Our starting design is a 77-residue minibinder, and its target is the sigma 54 modulation protein, or S30EA ribosomal protein, from Planctomycetaceae.

Here is the target: MRNYDFECVALQTDCSAQTKEFVETQWDQAIDRIDNWIRTVSIYLTDINGPRGGISKRCRIVVHTQSGAPVIVQDTQERISTAITHAIKRAAHTLKRQVAKKRNKKRQPLHSITEPLPEVEAEI

And here is the starting design: NPLPPGEEAAQIMREFGPRVLADAREMIAEGDSPSEILYRLPSFIEIANEAEASDDPEVQDLIRQARALWDEVEAAQ

Backbone model:
Amino acid sequence: MRNYDFECVALQTDCSAQTKEFVETQWDQAIDRIDNWIRTVSIYLTDINGPRGGISKRCRIVVHTQSGAPVIVQDTQERISTAITHAIKRAAHTLKRQVAKKRNKKRQPLHSITEPLPEVEAEI
Amino acid sequence: NPLPPGEEAAQIMREFGPRVLADAREMIAEGDSPSEILYRLPSFIEIANEAEASDDPEVQDLIRQARALWDEVEAAQ
């Protein structure tokens, strides 16, 4: 169960329950351990060419965060599953980077964390 | 709720564009790699292109900023 508002909306007809389940599974796997950063997620699935086909299946993701910049990504492909996978990966990467930057601003500089001991760290 | 596609994109630009652009500029100033910036900027450019027909001067200014930033990131690759 998510601790934030989540919706997946098909803006055209014919979005199967299997497709929505795929979105939810992929998103939950991608967002693991950063749920606290998210206030809302909206995922929009669209067929921008409709009956004409082609590279027309779009997944757009809009994320409102607790205190960072909103995350807006989209991807358009021939297949909706590819558009979903790529858009989710971009959103998750961006969100994880925002969380990491917030944590680093509250911590010591990176050299304090990763500096090896001179001779001892020759062996790790 | 259901806005015409170009107006939806224009609304996204107005509501989120300034913060998205500011964040991307901060990433550049902090020396983040182009690959980190490219995870989000191409999507924003696509939305800017969708908003191109807007007659709102604020939206047009945001589109110019997005395109200039895109050119800067591509040159840095």
């Amino acid at each position: 169960m998510r601790n934030y508002d989540f919706e997946c909306v098909a803006l055209q007809t014919d979005c199967s329950a299997q497709t929505k389940e795929f979105v939810e599974t992929q998103w939950d796997q991608a967002i693991d351990r950063i749920d606290n950063w998210i206030r809302t997620v909206s995922i929009y699935l669209t067929d921008i060419n409709g009956p004409r086909g082609g590279i027309s299946k779009r997944c757009r993701i809009v994320v409102h965060t607790q205190s960072g910049a909103p995350v807006i990504v989209q991807d358009t492909q021939e297949r909706i599953s590819t558009a979903i996978t790529h858009a989710i990966k971009r959103a998750a990467h961006t969100l994880k980077r925002q969380v990491a930057k917030k944590r680093n601003k509250k911590r010591q500089p990176l050299h304090s964390i990763t500096e090896p001991l001179p001779e001892v760290e020759a062996e790790i | 709720n259901p806005l015409p596609p170009g107006e939806e994109a224009a609304q996204i630009m107005r509501e989120f564009g300034p913060r998205v652009l500011a964040d991307a500029r901060e990433m550049i100033a902090e020396g983040d790699s182009p690959s980190e910036i490219l995870y989000r900027l191409p999507s924003f450019i696509e939305i800017a292109n969708e908003a191109e027909a807007s007659d709102d001067p604020e939206v047009q200014d945001l589109i110019r900023q997005a395109r200039a930033l895109w050119d800067e990131v591509e040159a840095a690759q």

The structures are computed, and so is every verdict on binding; nothing here is measured.

The binder lays two helices against the target's sheet and a neighbouring helix. From the first, Ile12 and Phe16 cover target Arg60, Val62, His64, Pro70 and Ile72, while Arg19 reaches a target loop at Gly68. From the second, Ser43, Glu46 and Ile47 gather around target Gln74, and Tyr39 and Arg40 lean on the target helix. Around the edges, the binder's acidic side chains meet the target's arginines and lysines.

Each round changes the best design so far, which we'll call the parent.

## Round 1: position 12

We begin with Ile12 to Glu, which is predicted to impair binding. The isoleucine rests against target Arg60 and Ile72, while the variant cannot be placed reliably. A carboxylate might seem to suit the arginine, but it is probably a poor substitute for hydrocarbon beside Ile72.

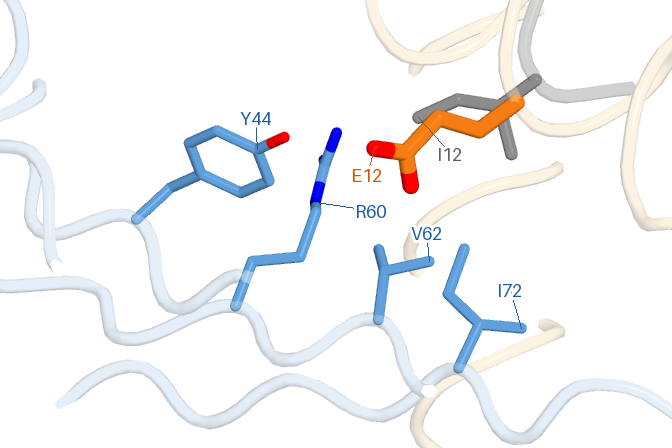
Ile12 to Glu, with the old side chain in gray, the new in orange, and target Tyr44, Arg60, Val62 and Ile72 in blue. Throughout, dashed lines are the polar contacts of just the one model drawn; only those that persist from model to model count as bonds in the text.

## Round 2: positions 19 and 47

Arg19 to Asn, together with Ile47 to Tyr, is far inferior by the score. In the parent, Arg19 hydrogen-bonds to the backbone of target Gly68 and lies along Pro70, while binder Ile47 touches target Gln74. The variant has no dependable pose, and we can't divide the blame between the substitutions.

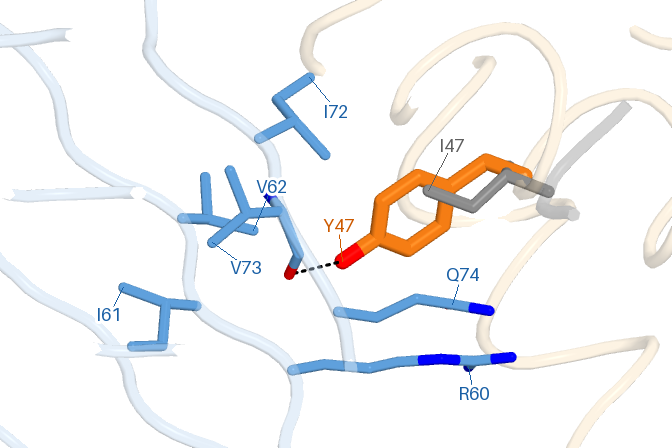
Ile47 to Tyr, near target Arg60, Val62, Ile72 and Gln74.

## Round 3: position 32

Next, Asp32 to Val leaves predicted binding about the same. This binder loop residue gives up its salt bridge to target Arg97, and valine finds no lasting partner. Perhaps the bridge is dispensable because binder Glu36 also pairs with that arginine. We keep the starting design.

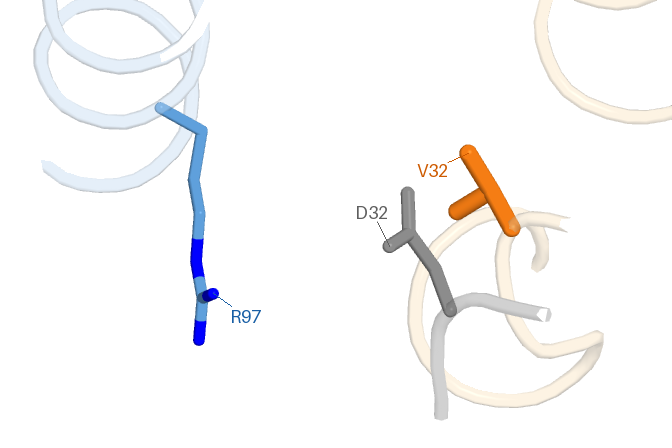
Asp32 to Val, beside target Arg97.

## Round 4: position 16

Phe16 to Asn is predicted to boost binding greatly. The ring spreads over target Val62, His64, Pro70 and Ile72. Asparagine still touches Pro70 and Ile72, but now hydrogen-bonds to His64. Binder Val20 also comes to rest on target Pro70, although some contacts go, including the bridge from binder Glu26 to target Lys105.

A reasonable inference is that this partly polar patch prefers a compact hydrogen-bonding partner to a broad ring. This design becomes the parent.

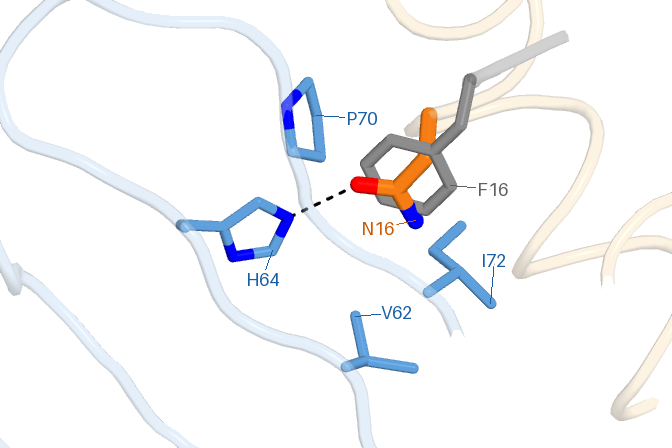
Phe16 to Asn, facing target Val62, His64, Pro70 and Ile72.

## Round 5: position 8

With Glu8 to Ser, the design is about level by the score. Glu8 forms a salt bridge with target Arg60 in the starting design, but in this parent it only grazes target Arg60 and Tyr44. Serine makes no persistent contact, and there seems to be little to lose. Glu8 stays.

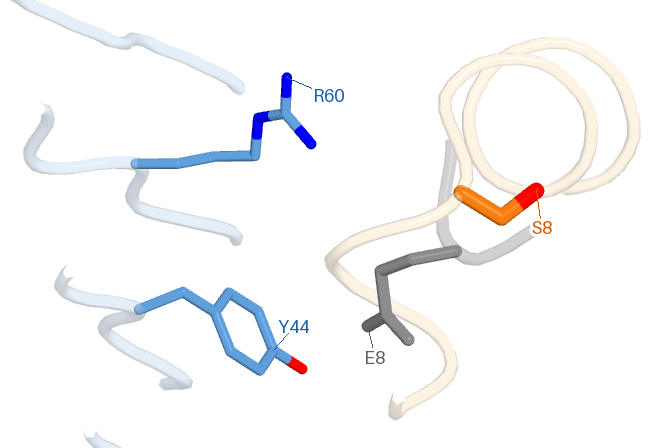
Glu8 to Ser, near target Tyr44 and Arg60.

## Round 6: positions 19 and 47

Now take Arg19 to Trp with Ile47 to Thr, a pair predicted to diminish binding sharply. Tryptophan lies against target Gly68 and Pro70, but lacks arginine's hydrogen bonds to the backbone of target Ser67 and Gly68. Threonine trades isoleucine's contact with target Arg60 for a hydrogen bond to Gln74. Binder Glu36 also loses its hydrogen bond to target His93. Any of these changes could matter, and we carry neither substitution forward.

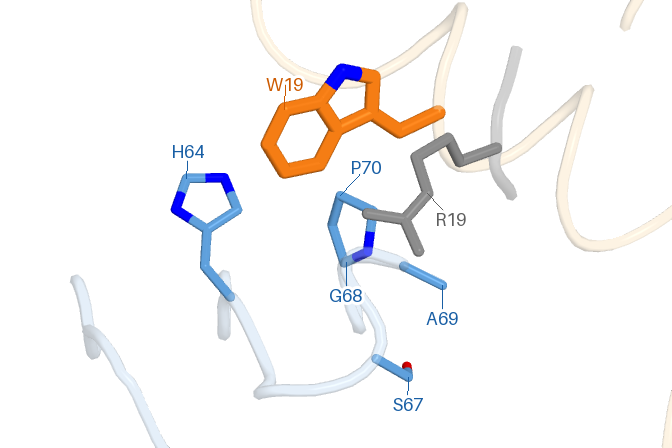
Arg19 to Trp, with target His64 and the loop from Ser67 to Pro70.

## Round 7: positions 43 and 46

Ser43 to Asn and Glu46 to Asp together are predicted to impair binding severely. Like serine, asparagine touches target Val73 and hydrogen-bonds to the backbone of Gln74. Aspartate, one carbon shorter than glutamate, loses the hydrogen bond from position 46 to target Gln74 and scarcely reaches it. That lost reach may contribute, as may the extra bulk at position 43.

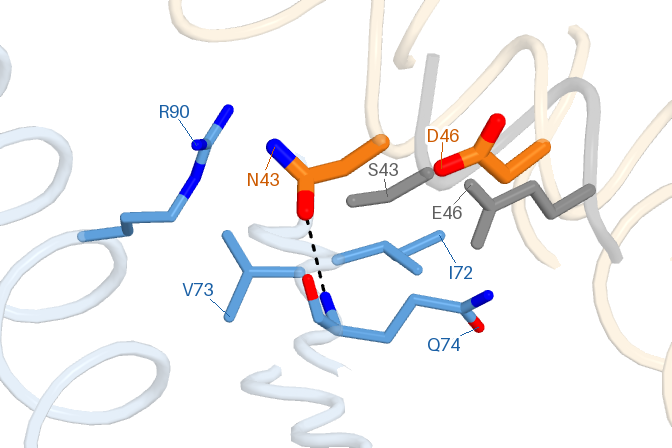
Ser43 to Asn and Glu46 to Asp, with target Ile72, Val73, Gln74 and Arg90.

## Round 8: positions 27 and 47

Combining Met27 to Asp with Ile47 to Trp gives a design far inferior by the score. Yet aspartate makes a salt bridge to target Lys101, which methionine only brushes. Tryptophan keeps the contact with target Arg60, adds Ile72 and hydrogen-bonds to Gln74. These contacts don't explain the result, so be wary of assuming that a busier interface is a better one.

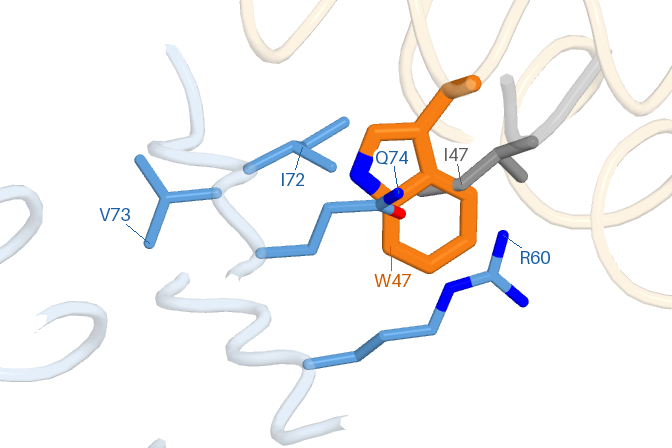
Ile47 to Trp, with target Arg60, Ile72, Val73 and Gln74.

## Round 9: positions 45 and 47

Ile45 to Val with Ile47 to Val is predicted to improve binding. Each side chain loses a carbon and remains branched and nonpolar. Position 45 has no regular target partner before or after, and position 47 stays against target Arg60. Elsewhere, binder Ile12 picks up target Val62, and binder Asn16 lets go of target Ile72.

The trimming may let the helices settle differently, though we can't credit either valine alone. Both join Asn16 in the new parent.

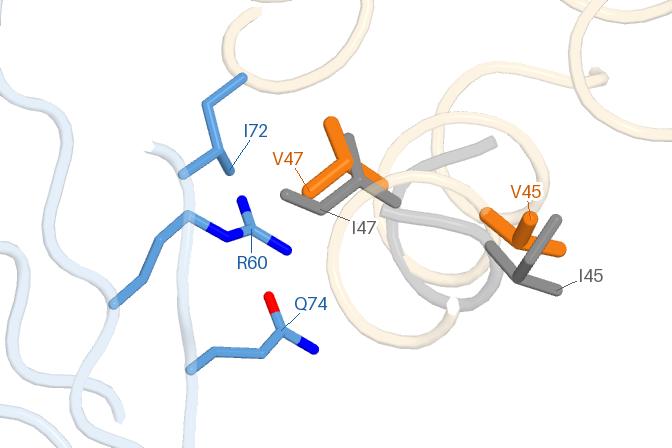
Ile47 to Val and Ile45 to Val, with target Arg60, Ile72 and Gln74.

## Round 10: positions 30 and 44

Here we pair Glu30 to Pro with Phe44 to Leu, and the result is inferior by the score. Proline removes the salt bridge to target Lys101, and leucine hardly reaches target Ile72, where the phenylalanine ring rests. Proline also lacks the backbone amide hydrogen that a helix uses, so it may disturb the binder's first helix. Either substitution could be responsible.

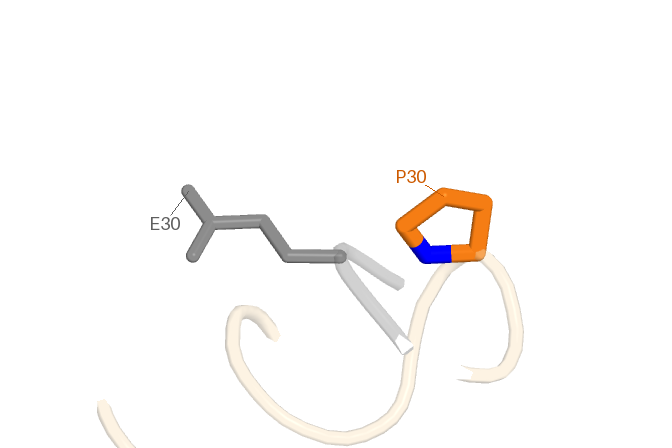
Glu30 to Pro, with the old binder laid onto the new pose and no target residue close enough to draw.

## Round 11: position 16

Asn16 to His is predicted to diminish binding greatly. Histidine keeps the contact with target Pro70 but loses the hydrogen bond to His64, and binder Ile12 slips off target Val62. Polarity alone, it seems, is not enough: asparagine's size and geometry probably matter too.

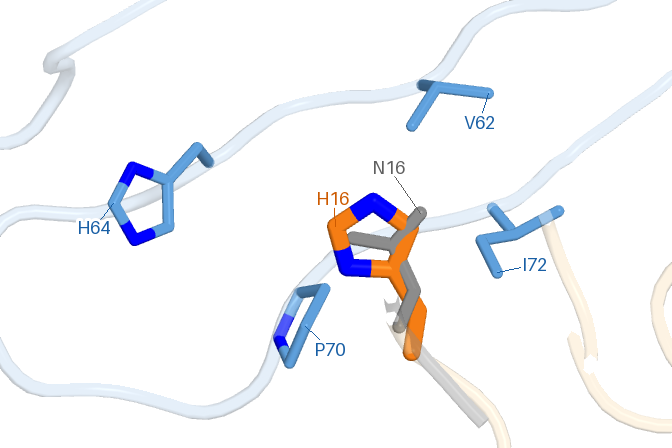
Asn16 to His, facing target Val62, His64, Pro70 and Ile72.

## Round 12: position 19

Arg19 to Leu makes little difference to predicted binding. The hydrogen bonds to the backbone of target Ser67 and Gly68 disappear, but leucine still covers Pro70, and binder Asn16 regains target Ile72. So those bonds look dispensable here, which cautions us against blaming their loss for round 6. The parent keeps its arginine.

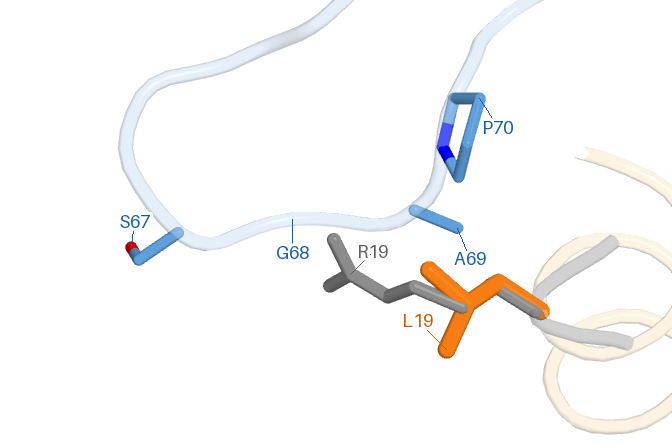
Arg19 to Leu, beside target Ser67, Gly68, Ala69 and Pro70.

## Round 13: positions 12 and 19

Ile12 to Tyr plus Arg19 to Ile is predicted to impair binding heavily. In the parent these residues meet target Val62 and the loop from Ser67 to Pro70, respectively; the variant has no trustworthy placement. Since position 19 tolerates leucine, we might suspect the bulky tyrosine. But isoleucine branches closer to the backbone than leucine, so the question stays open.

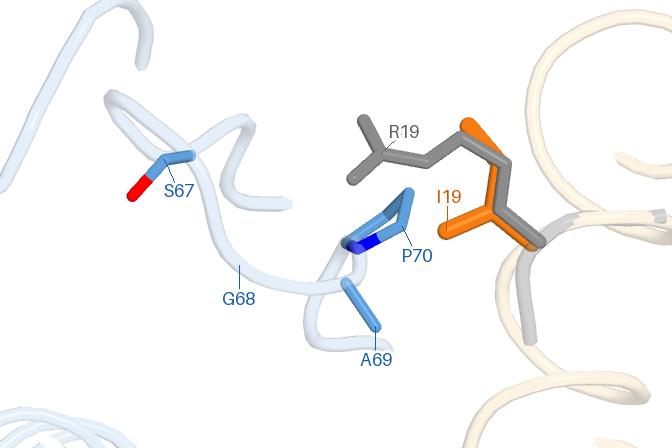
Arg19 to Ile, with the variant laid onto the parent's pose beside target Ser67 to Pro70.

## Round 14: position 43

On its own, Ser43 to Asn is inferior by the score. Asparagine retains the contact with target Val73 and the hydrogen bond to the Gln74 backbone, and now presses against Gln74 too. Farther away, binder Arg19 loses its bond to target Ser67, and binder Glu30 its bridge to target Lys101. The larger side chain may be nudging the whole binder out of position.

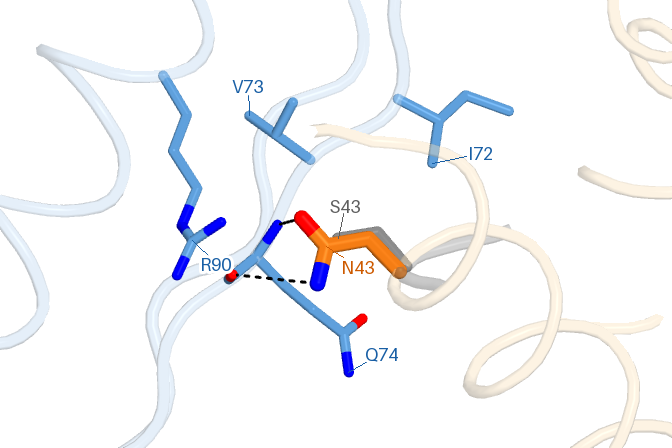
Ser43 to Asn, among target Ile72, Val73, Gln74 and Arg90.

## Round 15: position 5

Pro5 to Glu is predicted to diminish binding steeply. This loop proline has no stable contact with the target, yet the variant's placement becomes uncertain. The contacts offer no explanation, although proline's rigidity might help organize the binder ahead of its first helix.

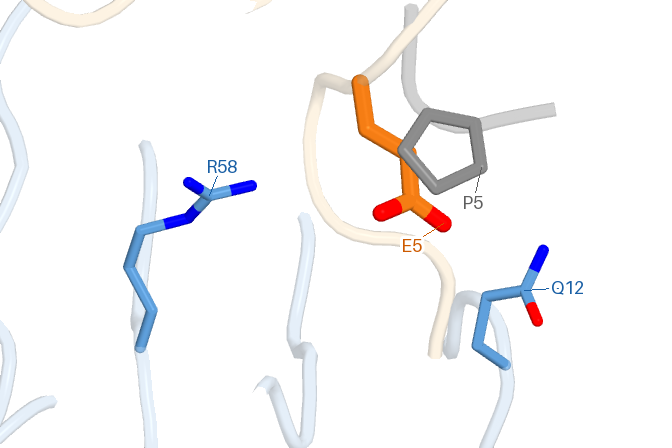
Pro5 to Glu, with the variant laid onto the parent's pose near target Gln12 and Arg58.

## Round 16: position 42

Pro42 to Ser is superior by the score. Where proline has no consistent partner, serine offers a hydrogen bond to target Arg90. Binder Ile12 shifts from target Val62 to Arg60 and Ile72, and binder Asn16 regains target Ile72, while binder Arg19 releases target Ser67.

The benefit could come from the new hydrogen bond, from relieving the second helix of a proline, or from both. Ser42 goes into the parent.

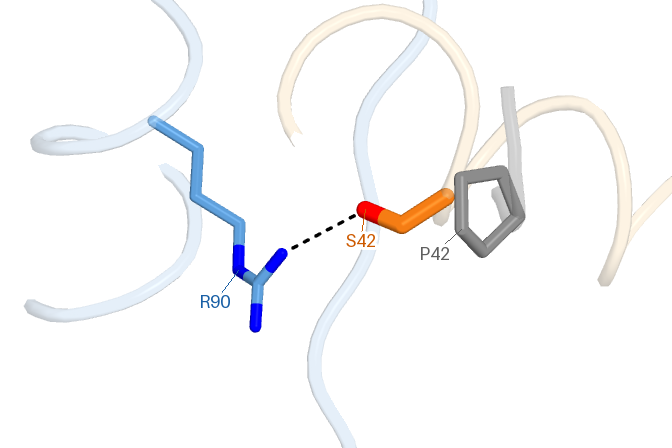
Pro42 to Ser, beside target Arg90.

## Round 17: position 43

For Ser43 to Lys, the prediction is severely impaired binding. Serine nestles against target Val73 and bonds to the Gln74 backbone, whereas the lysine variant finds no convincing pose. As with asparagine, size is a plausible problem, and a positive charge near target Arg90 may add to it.

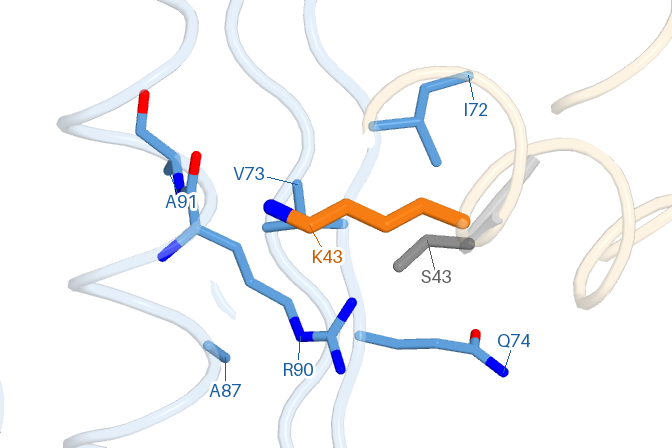
Ser43 to Lys, with the variant laid onto the parent's pose among target Val73, Gln74, Ala87, Arg90 and Ala91.

## Round 18: position 16

Asn16 to Phe restores the starting residue, and is far inferior by the score. The ring again spans target Val62, His64, Pro70 and Ile72, but the hydrogen bond to His64 is gone. Binder Val20 leaves target Pro70, and binder Phe44 leaves target Ile72. This mirrors round 4, and suggests that the ring makes its contacts at its neighbours' expense.

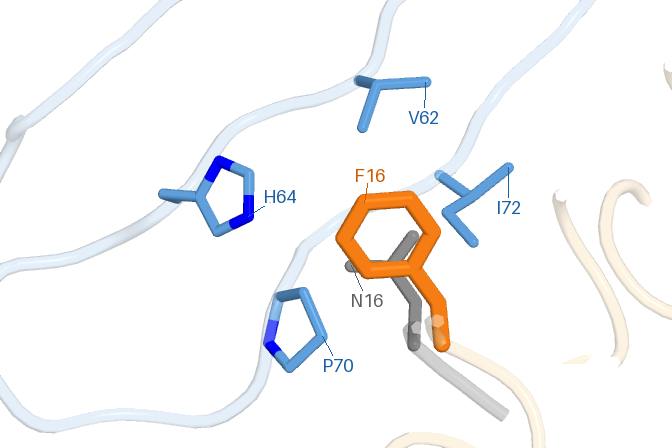
Asn16 to Phe, facing target Val62, His64, Pro70 and Ile72.

## The resulting design

The best design is the parent from round 16. It carries Phe16 to Asn, Pro42 to Ser, Ile45 to Val and Ile47 to Val. It is far superior to the start by the score, and its interface is predicted with confidence.

Here is its sequence: NPLPPGEEAAQIMRENGPRVLADAREMIAEGDSPSEILYRLSSFVEVANEAEASDDPEVQDLIRQARALWDEVEAAQ

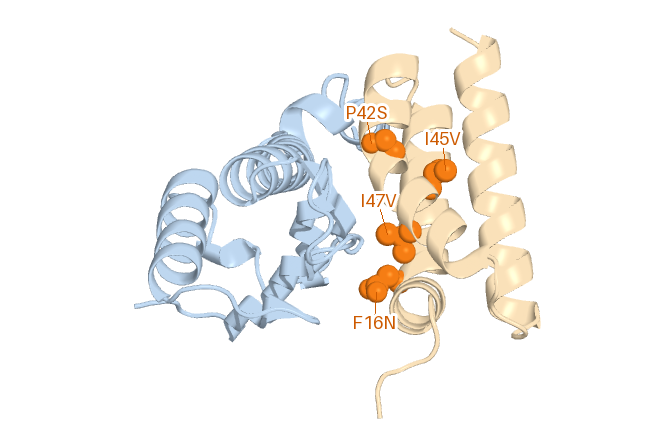
The whole final complex, with the target in pale blue, the binder in pale orange, and side chains that differ from the start as orange spheres.

So what does this target want? Most clearly, the predictions favor asparagine at binder position 16, hydrogen-bonding to target His64. Around it, they retain nonpolar contacts from binder Ile12, Val20 and Phe44 to the patch at target Pro70 and Ile72. They favor serines at positions 42 and 43, bonding to target Arg90 and the Gln74 backbone, and valines at 45 and 47, tested only as a pair.

The favored design also keeps binder Glu46 within reach of target Gln74, and binder Tyr39 and Arg40 against the target helix. Its acidic Glu30, Asp32, Glu36 and Glu50 face the target's positive charges, though Asp32 appears replaceable, as do Glu8 and Arg19.

The predictions argue against phenylalanine or histidine at binder position 16, larger side chains at 43, and glutamate at 5 or 12. Aromatic residues at 47, aspartate at 46 and proline at 30 are suspect too, but each fares poorly in company and is never tested alone. Overall, the predictions favor compact side chains that place a hydrogen bond well and leave room for their nonpolar neighbours to reach the target.